Student: The target is an AbrB/MazE/SpoVT family DNA-binding domain-containing protein from the TACK group.

Target sequence: MREIPVRKVEKTIRIPKDINEKIKALGLKKEIKYMRKELIDCPLYKREVSPIYCLVCPYFLRRIKGVIHCKYDG

Starting minibinder: SNYEEEFEEIIRELRRKAKDSEKASKLLDKIANAESAVAWIRAIREFMKQVRKDLSEEKVEEVKKIIREAFGMGDD

This is the structural model for those sequences.
Amino acid sequence: MREIPVRKVEKTIRIPKDINEKIKALGLKKEIKYMRKELIDCPLYKREVSPIYCLVCPYFLRRIKGVIHCKYDG
Amino acid sequence: SNYEEEFEEIIRELRRKAKDSEKASKLLDKIANAESAVAWIRAIREFMKQVRKDLSEEKVEEVKKIIREAFGMGDD
Repeated sequence: MREIPVRKVEKTIRIPKDINEKIKALGLKKEIKYMRKELIDCPLYKREVSPIYCLVCPYFLRRIKGVIHCKYDG
Repeated sequence: SNYEEEFEEIIRELRRKAKDSEKASKLLDKIANAESAVAWIRAIREFMKQVRKDLSEEKVEEVKKIIREAFGMGDD
């Protein structure tokens, strides 16, 4: 299991349309507003992404005190 | 694991704050047992909705602060 710290940034981070539509279909649009100014170093995508990606990721366990707990092992 | 201990402590604190609402207390079990991100966020949303119904405004604010600090959730 990996512990991935969430970084706060000043710039609003763009979310790909397909992810944004999944979030919208799940009714989570309001709950994720605070994540639009956050970034993580994702071991699956091997780059900086919004932690919103984790909400539709099968490897996501939980987010606790600014740390994402991720099952990705690869 | 450190992660499990922190999570359990957060759940215990929320349970203490919500003890006067049996419905909210049962919804904490959904948060603790969620197996996907979607289930986890929806359980938190349901819990906050019930807390707003059943608890005093002072307790609601206390619970909101714990949720924001522990899980990074914004206002609902």

Tutor: All structures and binding effects discussed here are computed rather than measured.

Student: What does substituting R42V and G72M in the binder do?

Tutor: The start has no reliable pose, so neither Arg42 nor Gly72 has known partners. The pair is predicted to be harmless but no help. The pose stays uncertain, and the start remains the current lead.

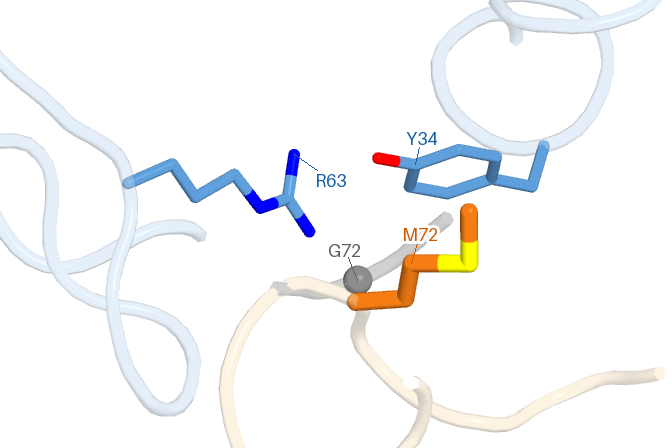
G72M near target Tyr34 and Arg63, with the old side chain gray, the new one orange and target residues blue. In every panel, a dashed line is a polar contact in that particular model; the text follows the consensus of the predictions, so the two can differ.

Student: And S36T with G74Y?

Tutor: Both are loop positions, again without defined contacts. This variant is predicted to be helpful and becomes the current lead. A pose emerges, but neither Thr36 nor Tyr74 touches the target consistently, so contacts leave the gain unexplained.

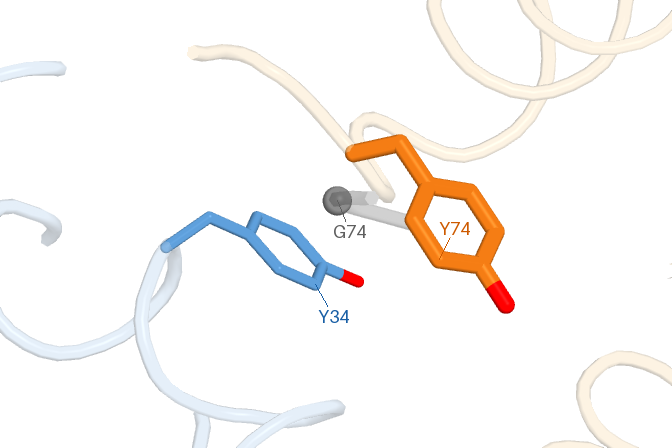
G74Y with target Tyr34.

Student: What about W40F and R42Q, in helix 3?

Tutor: Trp40 rests against target Phe60 and Arg63, and Arg42 hydrogen-bonds to the backbone of target Leu26. The combination is predicted to be harmful and is dropped. The pose becomes unreliable, perhaps because a smaller ring covers less surface, though either substitution could be responsible.

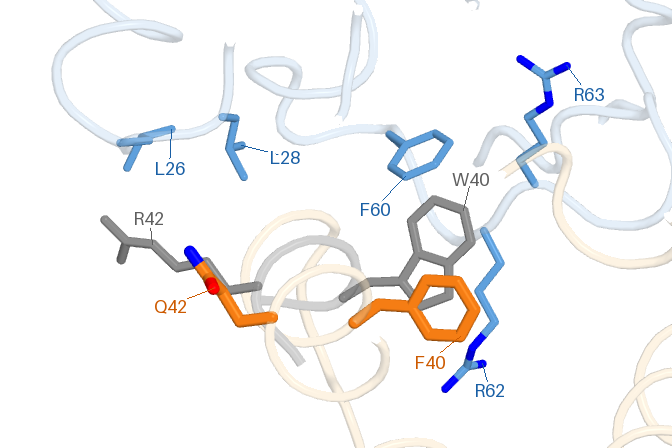
W40F and R42Q with target Leu26, Leu28, Phe60, Arg62 and Arg63.

Student: How does M73Y fare?

Tutor: Met73, in the binder's tail, lies against target Glu31 and Tyr34. Tyrosine is predicted to be harmful, so methionine stays. No dependable pose remains; a rigid ring may not fit where a flexible chain does.

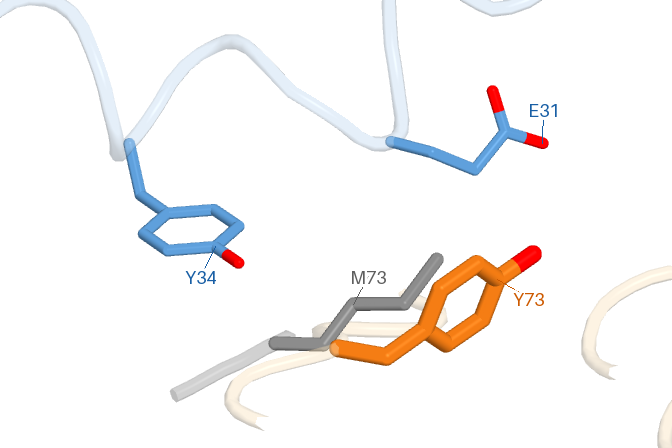
M73Y with target Glu31 and Tyr34.

Student: And Y3W, in helix 1?

Tutor: Tyr3 contacts target Met1, Leu61, Arg62, Ile64 and His69. The swap is predicted to be harmless, and the current lead is unchanged. Tryptophan keeps Arg62, Ile64 and His69, while the backbone of binder Ala34 gains a hydrogen bond to Arg62. The gains and losses may cancel.

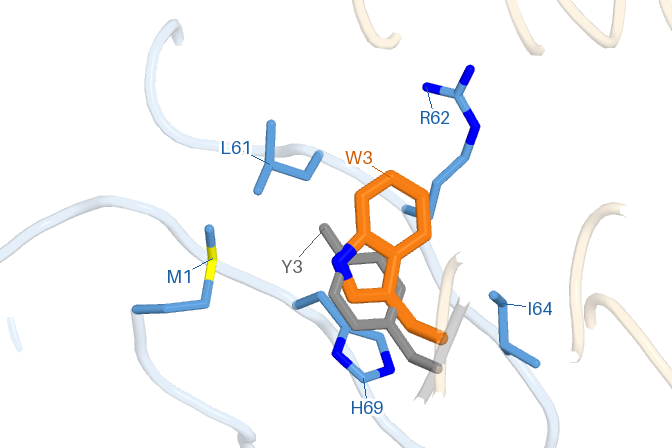
Y3W with target Met1, Leu61, Arg62, Ile64 and His69.

Student: What happens with F7A?

Tutor: Phe7 sits against target Arg62 and Ile64. Alanine is predicted to be harmful and is not kept. It only grazes Ile64, and a new backbone hydrogen bond from binder Gly72 to target Tyr34 apparently cannot replace the ring's nonpolar packing.

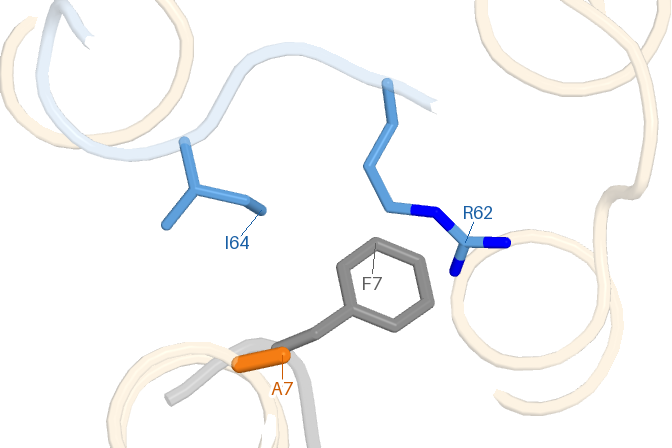
F7A with target Arg62 and Ile64.

Student: Suppose F7D, A70D, G72L and M73L come together?

Tutor: Besides the Phe7 and Met73 contacts, Ala70 in helix 4 shares a backbone hydrogen bond with target Lys65, and Gly72 brushes target Tyr34 and Arg63. The set is predicted to be harmful and is discarded. No convincing pose survives. Placing a charge against Ile64 is a plausible cause, but it is not isolated.

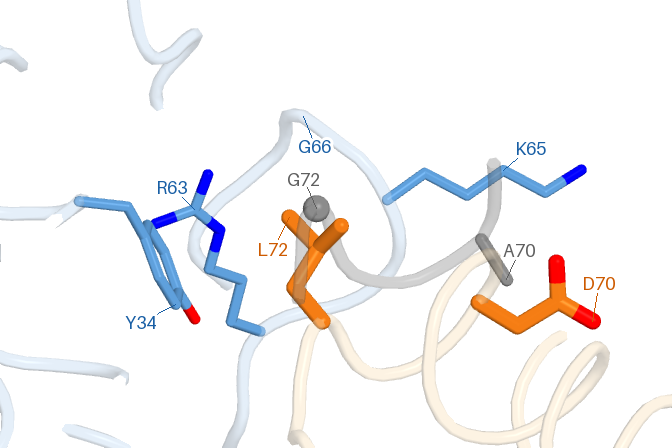
G72L and A70D with target Tyr34, Arg63, Lys65 and Gly66.

Student: What of E6D with F7Y?

Tutor: Glu6 just reaches target Ile64, which Phe7 also covers. This pair is predicted to be harmful, so the current lead stands. The pose turns uncertain. An added hydroxyl may suit that nonpolar contact poorly, although the shorter acid could also matter.

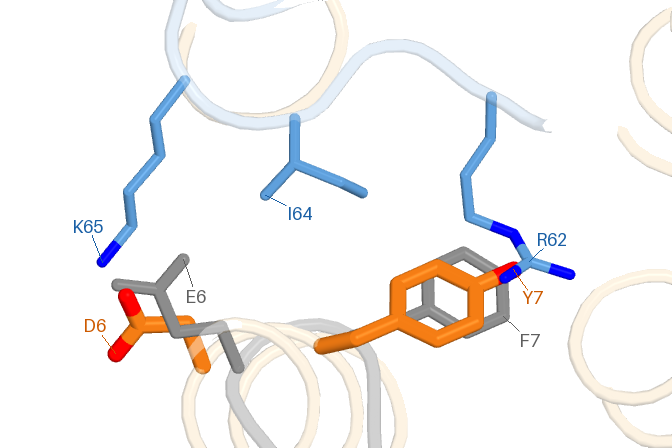
F7Y and E6D with target Arg62, Ile64 and Lys65.

Student: And the binder's A34L?

Tutor: Ala34, in the loop before helix 3, makes slight contact with target Arg62. Leucine is predicted to be very harmful and is rejected. The model no longer settles on a pose. So light a contact explains little, though extra bulk might distort the loop.

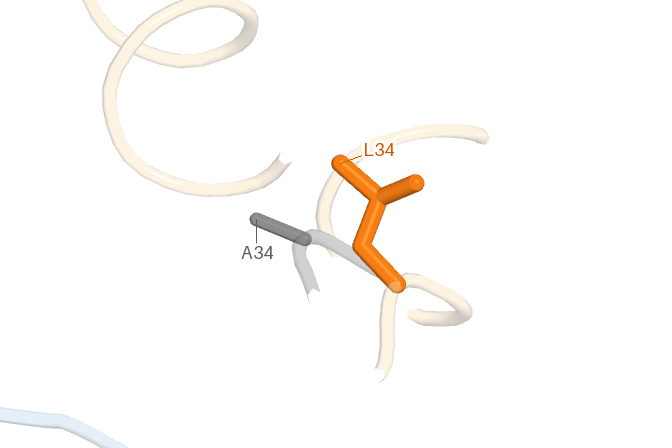
A34L, with no target residue close enough to be drawn.

Student: What does A37G do?

Tutor: Ala37, in helix 3, nestles against target Leu55 and Phe60. Glycine is predicted to be helpful and joins the current lead. Its backbone hydrogen-bonds to that of Phe60, suggesting that losing the methyl allows a closer approach. The binder's Ala34 and Glu35 gain backbone bonds to target Arg62 and Lys71 respectively, and Trp40 reaches Arg62. Meanwhile, Tyr3 loses Arg62 and Ile64, and Val38 loses target Leu26.

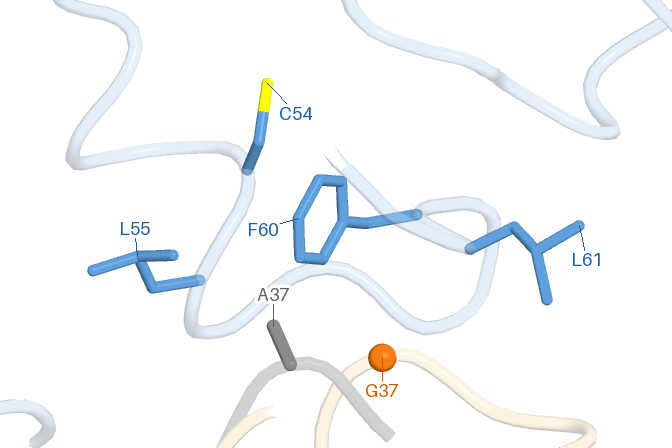
A37G with target Cys54, Leu55, Phe60 and Leu61.

Student: How about R42T?

Tutor: Arg42 now only skims target Leu26. Threonine is predicted to be very helpful and is carried forward. It just touches target Leu28, while Tyr3 and Val38 recover their lost packing. The Glu35 and Gly37 backbone bonds disappear, as does Trp40's contact with Arg62. Threonine may let the helix reseat, but these trades hardly explain so large a gain. Nor is shortening clearly sufficient, since valine and glutamine brought no benefit in their earlier combinations.

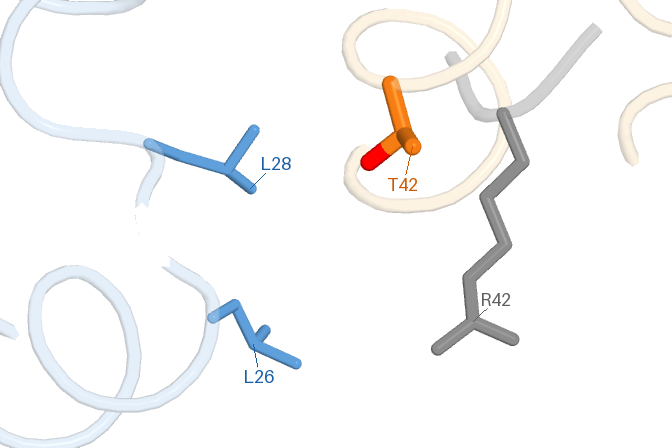
R42T with target Leu26 and Leu28.

Student: And S1Q, G37A, E69N and A70R together?

Tutor: Ser1 lightly touches target Glu3, Gly37 target Leu55 and Phe60, and Glu69 target Lys65, whose backbone bonds to Ala70. This variant is predicted to be very harmful and is abandoned. No trustworthy pose is left. Restoring the methyl at 37 or putting arginine beside a lysine could each contribute.

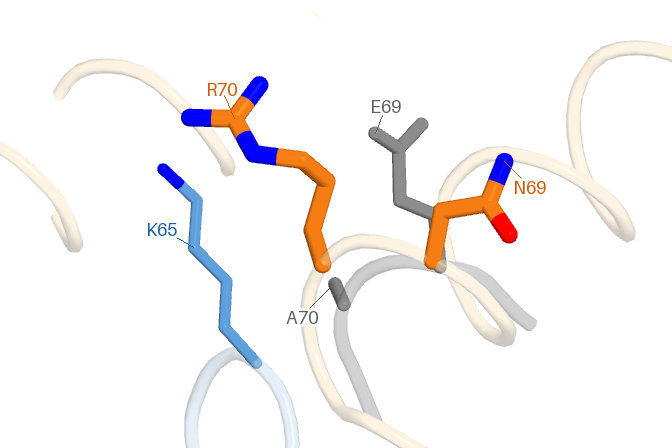
A70R and E69N with target Lys65.

Student: What comes of Y3S with R45K?

Tutor: Tyr3 covers target Met1, Arg62, Ile64 and His69. Arg45, in helix 3, hydrogen-bonds to the backbone of target Gly27 and forms a salt bridge with target Glu31. Together the substitutions are predicted to be helpful, giving a new current lead. Ser3 hydrogen-bonds to Arg62 and His69, while Lys45 keeps the Gly27 bond and touches Glu31 without the bridge. Binder Ile41 gains packing on target Ile32 and Leu55. Polar bonds may stand in for the ring, but neither substitution earns the credit alone.

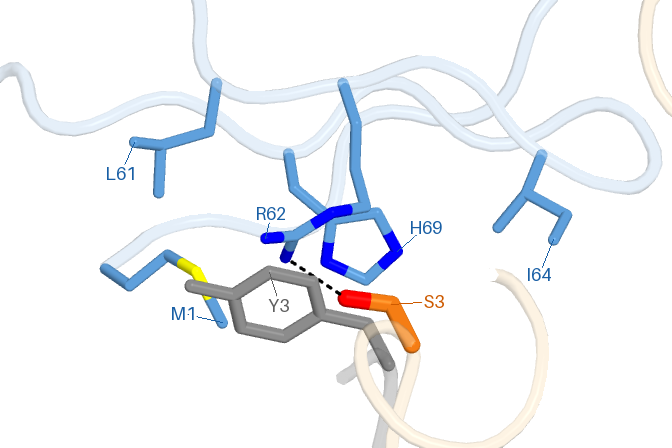
Y3S with target Met1, Leu61, Arg62, Ile64 and His69.

Student: And W40E?

Tutor: Trp40 spans target Leu55, Phe60 and Arg63. Glutamate is predicted to be very harmful, so tryptophan stays. Glu40 retains only Phe60, Ile41 loses Ile32 and Leu55, and Glu6 loses Ile64. Gains elsewhere, including a salt bridge from Lys45 to target Glu31, do not compensate. This patch seems to need a broad nonpolar surface, even with arginines nearby.

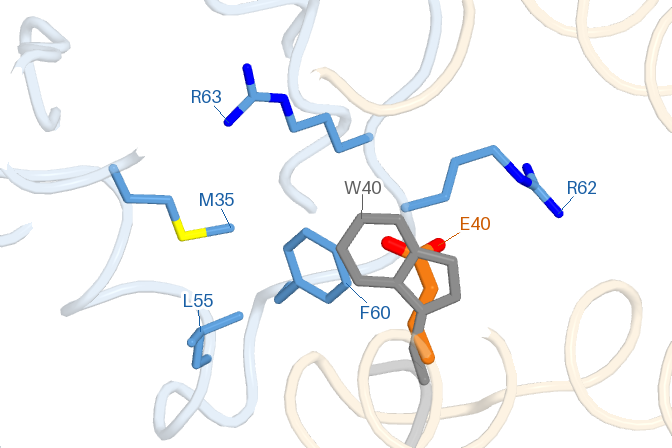
W40E with target Met35, Leu55, Phe60, Arg62 and Arg63.

Student: What about K19R?

Tutor: Lys19 lies in a binder loop with no lasting target contact. Arginine is predicted to be harmless, and the current lead stays as it is. It finds no partner either, which probably explains the indifference.

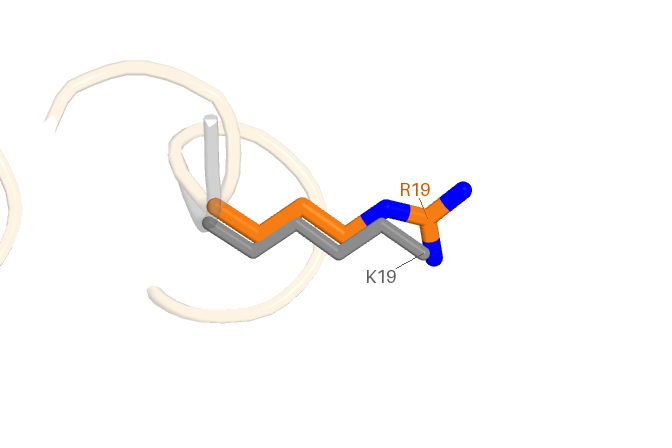
K19R, with no target residue close enough to be drawn.

Student: And I10T, V38K, K65E and A70N in the binder?

Tutor: Ile10 grazes target Ile64 and Lys65. Val38 packs against target Leu26 and Leu55 and bonds to the Leu55 backbone. The binder's own Lys65 has no steady partner, while Ala70 bonds to the backbone of target Lys65. The set is predicted to be helpful and becomes the current lead.

The pose shifts. Asn70 keeps the backbone bond and adds packing on target Lys65, Thr10 still grazes Ile64, and neither Lys38 nor Glu65 holds a contact. Ser1 and Ser3 gain hydrogen bonds to target Glu3. Ser3 trades packing on His69 for target Val67, Trp40 leaves Leu55, and Ile41 leaves Glu31. The benefit may come from the overall repositioning.

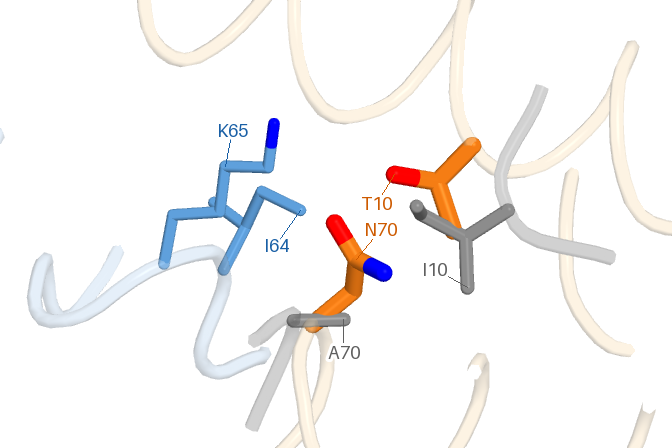
A70N and I10T with target Ile64 and Lys65.

Student: Which design is best overall?

Tutor: That last variant, with a confident modelled interface and a predicted large improvement over the start.

Final design: SNSEEEFEETIRELRRKAKDSEKASKLLDKIANAETGKAWITAIKEFMKQVRKDLSEEKVEEVKEIIRENFGMYDD

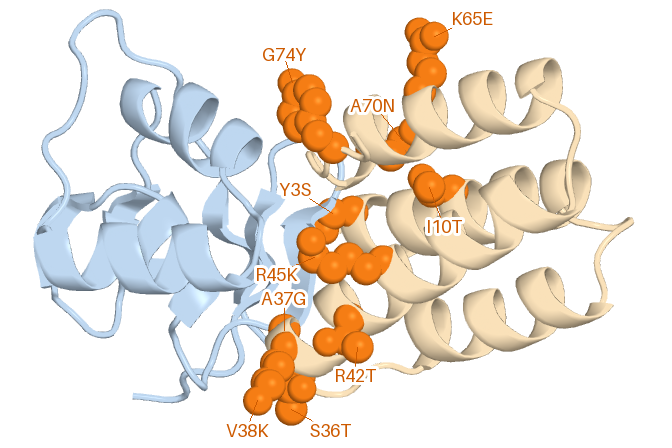
The final complex, with the target pale blue, the binder pale orange and side chains that differ from the start as orange spheres.

Student: So what does this target want from a binder?

Tutor: The predictions favor large nonpolar rings against its Phe60 to Ile64 stretch: binder Trp40 on Phe60, Arg62 and Arg63, Phe7 on Arg62 and Ile64, and Phe71 on Ile64. They favor glycine at 37, bonded to the Phe60 backbone, and threonine over arginine at 42, beside Ile41, which packs on target Leu28.

Polar binder residues suit the edges, though these arrived in combinations: Ser3 at target Glu3 and His69, and Asn70 at target Lys65. In the binder's tail, Met73 contacts target Glu31, Tyr74 lies on target Lys30, Glu31 and Tyr34, and Asp76 pairs with Lys30. The predictions argue against an acid at binder position 40, stripping the ring from 7, leucine at 34 and tyrosine at 73.